The site on the DUF4219 domain-containing protein from Mikania micrantha poses a problem of mixed chemistry. A tryptophan, leucines and a methionine lie among charged side chains, amides and exposed backbone groups, so a binder has to cover the greasy surface without leaving polar atoms unpaired. All structures and outcomes here are computed rather than measured, and real binding may differ.

Target sequence: MAALNKYDTENGTLNKPPMFTPDKYVKWKVRMEGFIRNQDFKLWKSVLEGPFIPTVPAAGAGGAPVPKDPALYSDEDYKRMEVDSKALWLIQMAIPNSIIHAFKKCKYAQELWNSLQQMYAGSDDVKEN

Starting minibinder, 75 residues: SEEEEKAWAKAFKVMKKFPESLKDGSLSSQLMKQISKMPLPKDLLEKMLNFIEKQGPKTEAAKKLKKEIEKALKQ

Co-folded model of the target and the binder:
Amino acid sequence: MAALNKYDTENGTLNKPPMFTPDKYVKWKVRMEGFIRNQDFKLWKSVLEGPFIPTVPAAGAGGAPVPKDPALYSDEDYKRMEVDSKALWLIQMAIPNSIIHAFKKCKYAQELWNSLQQMYAGSDDVKEN
Amino acid sequence: SEEEEKAWAKAFKVMKKFPESLKDGSLSSQLMKQISKMPLPKDLLEKMLNFIEKQGPKTEAAKKLKKEIEKALKQ
């Protein structure tokens, strides 16, 4: 059991995500994807595809649906929207506060995930010049 | 230590339910009791406040939980 604690810390456990380290972003990304998928695959879909946003048909406009008035959200709408909130929170818990402050305006899991990629992709090699 | 890692796993399990507590008064009350019994790190409390502010619903459960977290941060 003691030997698994080091492995679990770096890779995370069922209840603890793998902790973000900028120097090892590529490894963290793979492990975090695995963690999110193991919690619930719908969480990972939200990271990849973006949040569920309730819509209604465009009245009189023809074309693409428009966002539903939040005052009209059903219980089912809230349940589906909660998926992204959970995914976002899981990712945020994996990131130190010294780093997460740069991402305060990310509202959705997909935004945070993509912003981390944008900022840290390639960091493993660049820091070792 | 092994005991510190187990304590963190328990705390993390509780905090994993945090987003759900913002819409459910029973879960919110449970979480507020746990916050009062187990002082959480200020970094985590700050994350929770930011999450409520940016992402949380405008429910009474979320408003009450926000006030409890703000109280904990002042201590």

The binder starts with helices 1 and 3 against the target. Its F18, P19, L44, K47, M48 and F51 surround target W89, while its E20 forms a salt bridge with target K86. Each design is made from, and compared with, the best one so far, called the template.

## Design 1: F18A+F51R

Upon F18A+F51R, the complex is predicted to form far less readily. Both phenylalanines lie against target W89 in the template, and F51 also meets target S85 and L88. The variant cannot be placed reliably. Lost aromatic surface and a charge on a greasy patch are both plausible causes.

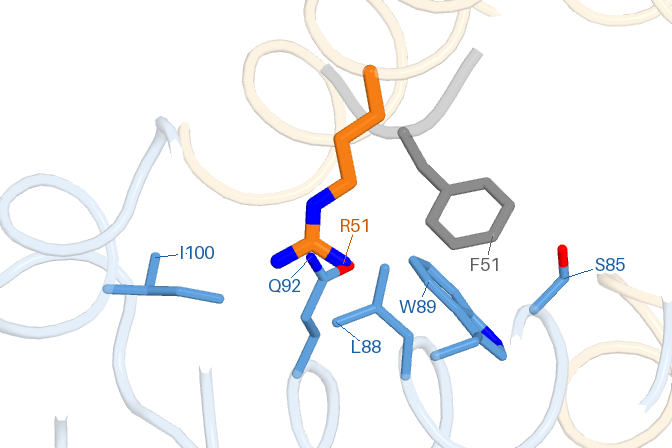
F51R, overlaid on the earlier pose, with the old side chain gray, the new one orange and target S85, L88, W89, Q92 and I100 blue. Only one of the repeated predictions is pictured each time, with dashes for its possible hydrogen bonds; a bond that most other predictions lack is treated as absent in the text.

## Design 2: K47E

When K47E is introduced, the modelled complex is much weaker. Binder K47 rests against target W89 and N97 and hydrogen-bonds to the target backbone at Q92 and I95. No dependable pose emerges for the variant, probably because glutamate cannot donate to those carbonyls.

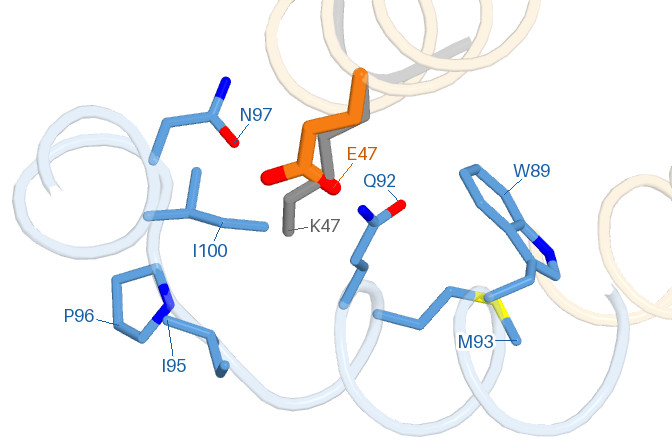
K47E, overlaid on the earlier pose, near target W89, Q92, I95 and N97.

## Design 3: K54Q

Bearing K54Q, the binder is predicted to bind more strongly. The helix 3 lysine only grazes target K104, whereas glutamine settles against it. Removing a positive charge beside another likely allows the closer approach. This design becomes the template.

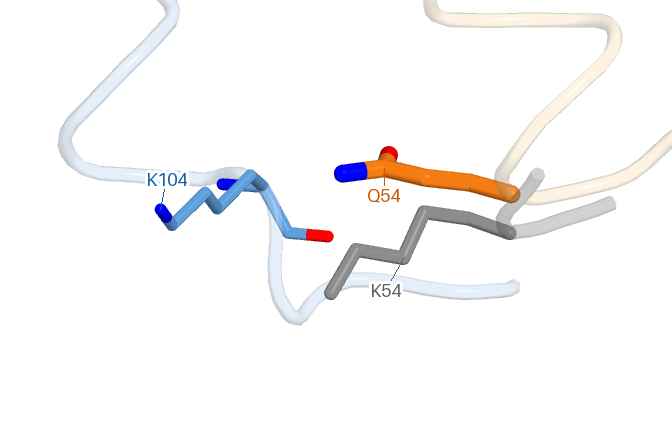
K54Q beside target K104.

## Design 4: M15Y+E20P

Upon M15Y+E20P, the complex is expected to form far less readily. Tyrosine reaches beyond target W89 to L90 and M93, but the backbone hydrogen bond to target W89 and the salt bridge to target K86 disappear, and the binder shifts. Proline may also distort helix 1, though either mutation could be responsible.

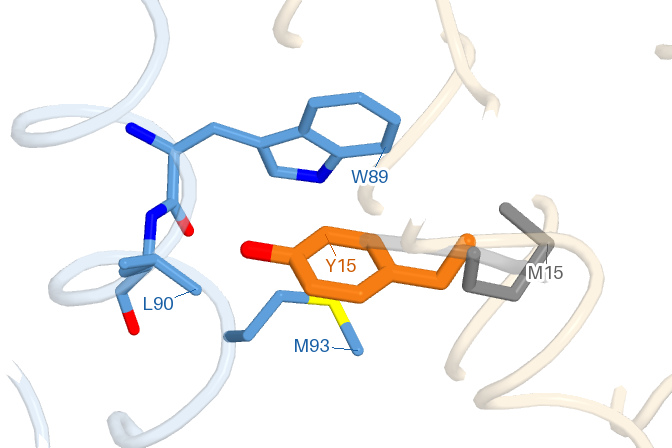
M15Y with target W89, L90 and M93.

## Design 5: K23D

With K23D, the computed complex is much weaker. In the template, this helix 1 lysine skims target Y78 and E82. Aspartate makes no lasting contact and the pose moves, which suggests repulsion from target E82 or a less stable helix.

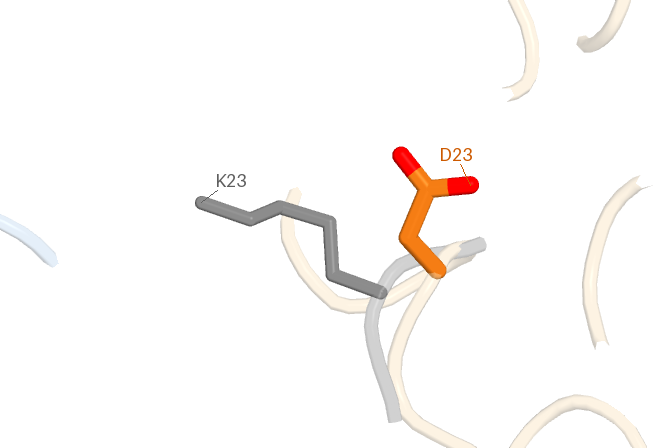
K23D, with the old binder overlaid on the new pose and no target residue close enough to draw.

## Design 6: M48V+Q54W

Bearing M48V+Q54W, the binder has about the same predicted affinity. Valine still touches target W89, and tryptophan extends from target K104 to I100 and H101. The mutations may both be neutral or may cancel out, and neither is kept.

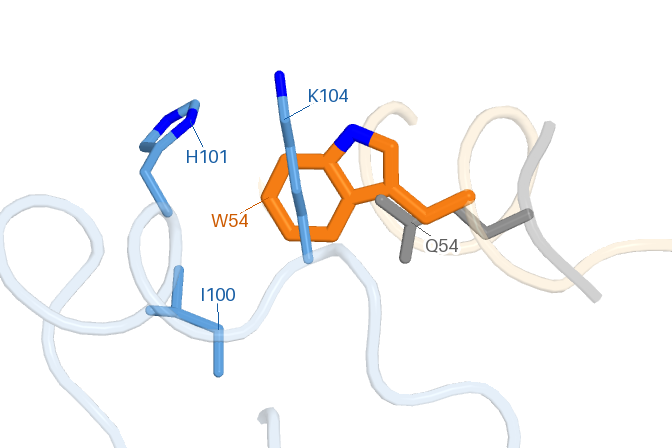
Q54W with target I100, H101 and K104.

## Design 7: M48L

Upon M48L, the complex is predicted to form less readily. Both side chains sit against target W89, so the contacts do not explain the loss. Flexible methionine may fit the ring better than a branched residue, in which case Q54W could have masked a cost of valine in design 6.

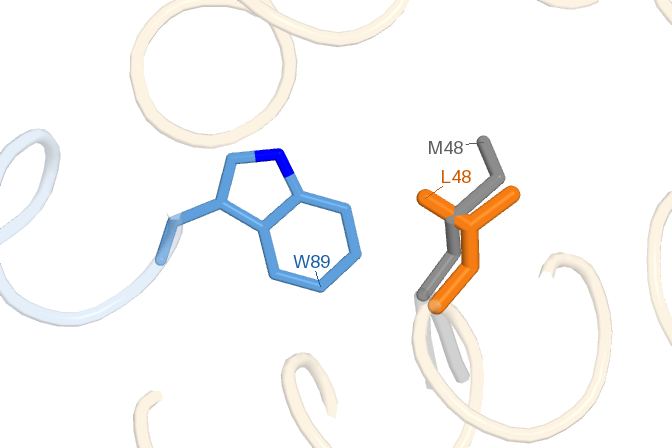
M48L beside target W89.

## Design 8: F12T+Q55W

When F12T+Q55W is introduced, the modelled complex is far weaker. Binder F12 covers target N15, K16, P17 and M93, whereas threonine only brushes target N15. Tryptophan adds contacts with target Q92, I100 and C106, including a backbone hydrogen bond, but gives up target K107. Losing the F12 ring is a plausible cause, although it is not tested alone.

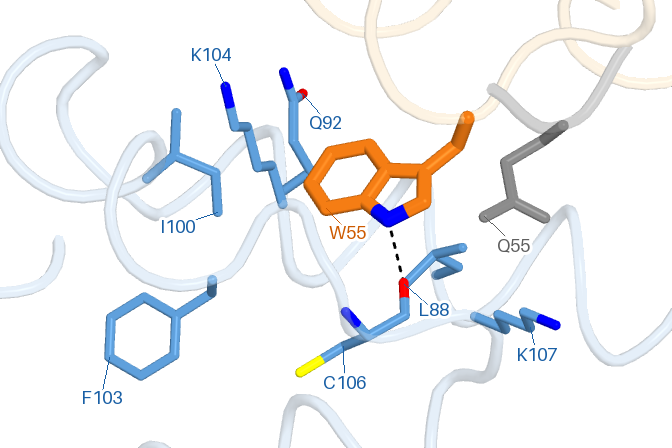
Q55W among target L88, Q92, I100, C106 and K107.

## Design 9: E2Q+E46V

Carrying E2Q+E46V, the binder is expected to bind with roughly unchanged strength. Position 2 has no stable target contact either way. Valine loses the hydrogen bond from binder E46 to target N97, so that bond appears dispensable. The template stays.

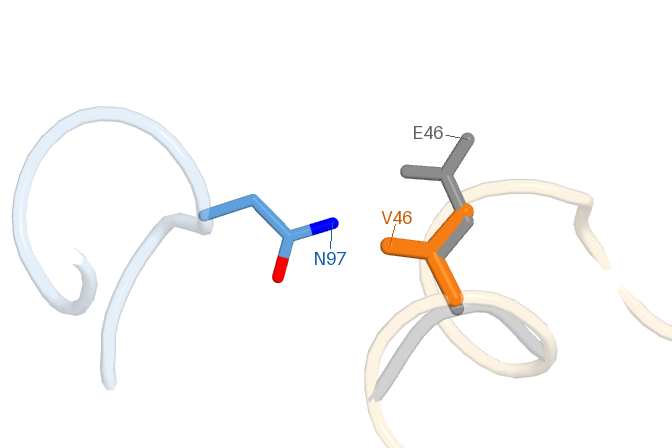
E46V beside target N97.

## Design 10: K47W+F51I

Upon K47W+F51I, the complex is computed to form much less readily. No reliable pose results, so the explanation is inferred. Tryptophan is unlikely to reproduce the lysine's hydrogen bonds to target Q92, I95 and N97, and isoleucine offers target L88 and W89 no flat ring. Hydrophobicity alone seems insufficient here.

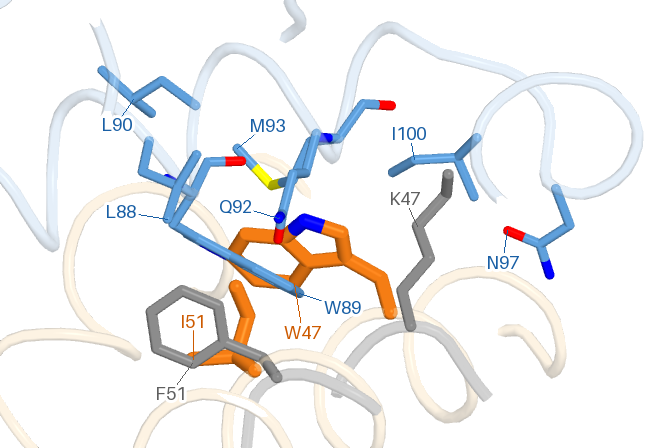
K47W+F51I, overlaid on the earlier pose, near target L88, W89, Q92, M93 and N97.

## Design 11: E70K

When E70K is introduced, the predicted complex is essentially no different. Neither residue at this helix 4 position holds a target contact, which fits its tolerance of a charge reversal. The mutation is not retained.

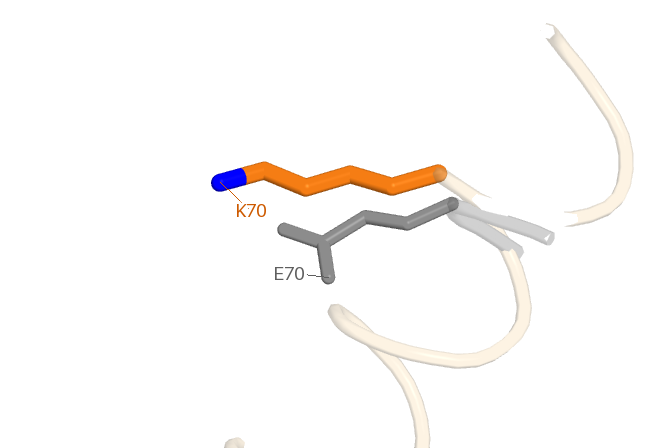
E70K, with no target residue close enough to draw.

## Design 12: K16E

Bearing K16E, the binder is modelled to bind about as strongly. Its hydrogen bonds from position 16 to target N15 and Q39 vanish, while binder Q54 gains bonds to target Q92 and the backbone of target K104. The lost bonds may be worth little, or the new ones may compensate. The template keeps lysine.

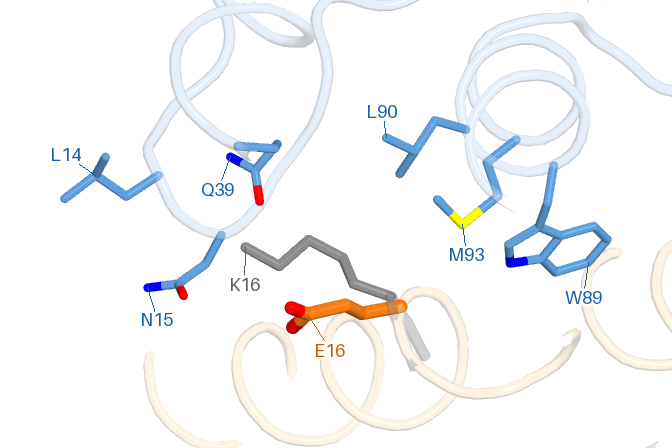
K16E near target N15, Q39, W89 and L90.

## Design 13: K16E+F18Y

Upon K16E+F18Y, the complex is predicted to form far less readily. The binder shifts, and its E16 pairs with target K86. Tyrosine loses the contact that F18 makes with target W89, and that tryptophan also loses its packing with binder P19 and its hydrogen bond to binder M15. Since K16E alone is tolerated, suspicion falls on the added hydroxyl, by itself or in combination.

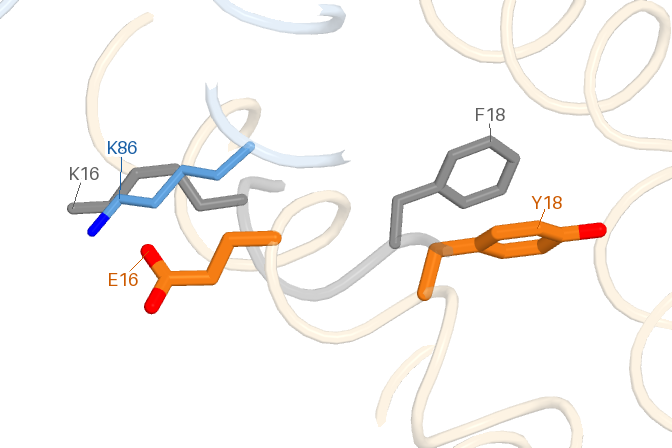
K16E+F18Y, with the old binder overlaid on the new pose and target K86 drawn.

## Design 14: K23I+K67A

With K23I+K67A, the modelled complex is tighter. Isoleucine nestles against target E82, which lysine hardly reaches, and binder P19 gains contact with target K86. Position 67, on helix 4, makes no steady contact before or after. Better packing at the rim is a reasonable explanation, but the mutations are not tested separately. Both join K54Q in the template.

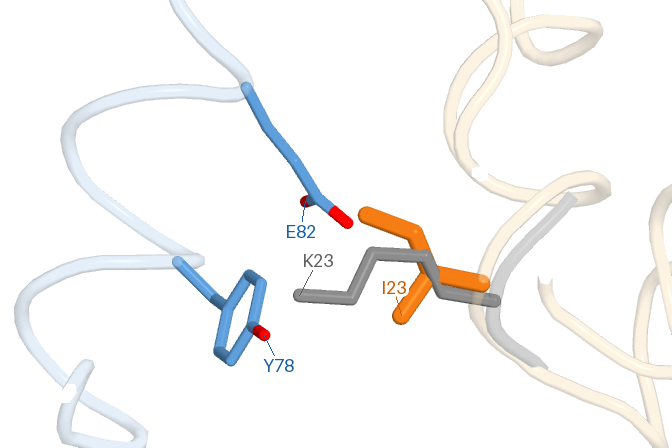
K23I with target Y78 and E82.

## Design 15: A9I

Bearing A9I, the binder is expected to bind much less strongly. Alanine lightly touches target N15, and isoleucine finds no stable partner. Further along helix 1, F18 leaves target W89 and E20 loses its salt bridge to target K86. The extra bulk may change how the whole helix sits.

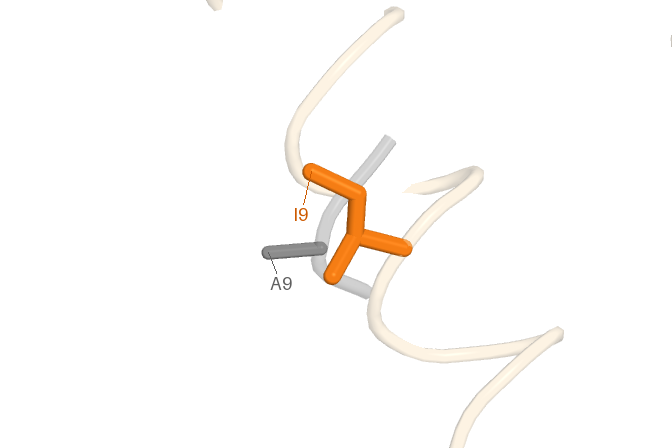
A9I, with the old binder overlaid on the new pose and no target residue close enough to draw.

## Design 16: F51Y

Upon F51Y, the complex is computed to form far less readily. Tyrosine keeps target L88 and W89 but loses target S85 and Q92, and the pose changes. The only addition is a hydroxyl, which probably lacks room or a hydrogen-bonding partner in the original arrangement.

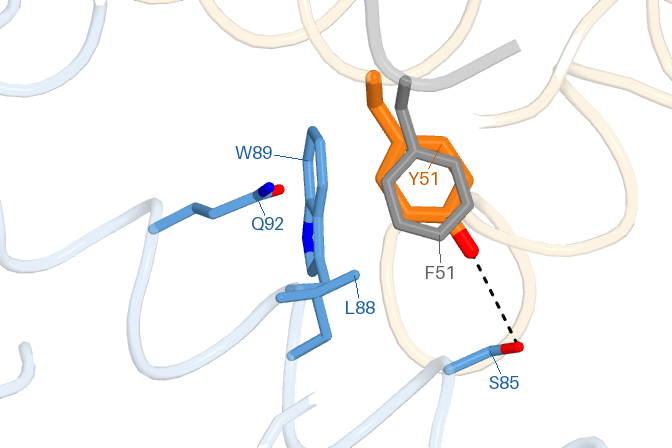
F51Y with target S85, L88, W89 and Q92.

## Design 17: K10E

When K10E is introduced, the predicted complex is weaker. Neither side chain makes a persistent target contact, so the contacts offer no explanation. An altered charge balance along helix 1 is one possibility.

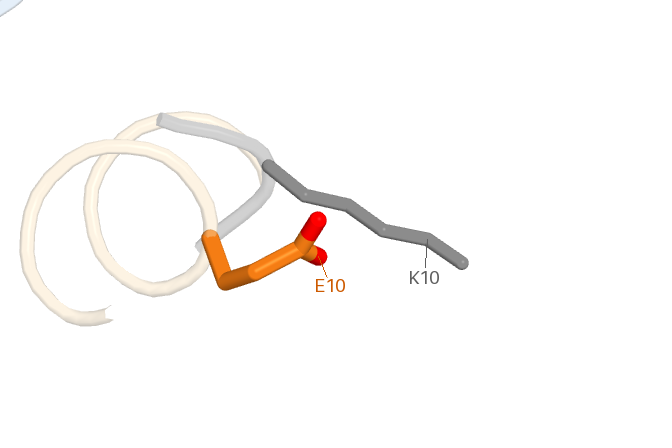
K10E, with no target residue close enough to draw.

## What the predictions favor

The best overall is design 14, which carries K23I+K54Q+K67A. It is predicted to bind far better than the starting binder, with a confidently modelled interface.

Final sequence: SEEEEKAWAKAFKVMKKFPESLIDGSLSSQLMKQISKMPLPKDLLEKMLNFIEQQGPKTEAAKKLKAEIEKALKQ

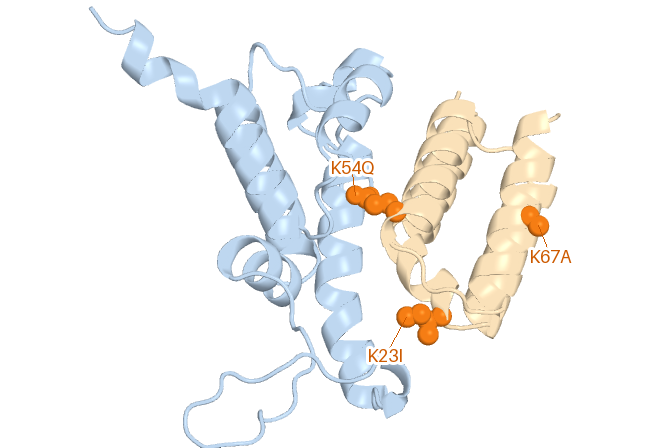
The final complex, with the target pale blue, the binder pale orange and the side chains changed by K23I+K54Q+K67A as orange spheres.

The predictions favor a binder that encloses target W89 with closely fitted side chains: phenylalanine at 18 and 51 and methionine at 48, accompanied by M15, P19 and L44. They also favor lysine at 47, whose long chain lies on the target while its amine can bond to backbone carbonyls. Binder F12 and E20 look worth keeping, though each is changed only alongside another mutation.

At the rim, the favored choices are neutral glutamine at 54, facing target K104, and isoleucine at 23, facing target E82 and tested only with K67A. Binder positions 2, 16, 46 and 70 tolerate the changes tried, apart from K16E paired with F18Y. The predictions argue against acidic residues at 10, 23 and 47, a bulky residue at 9, and tyrosine in place of either phenylalanine beside target W89.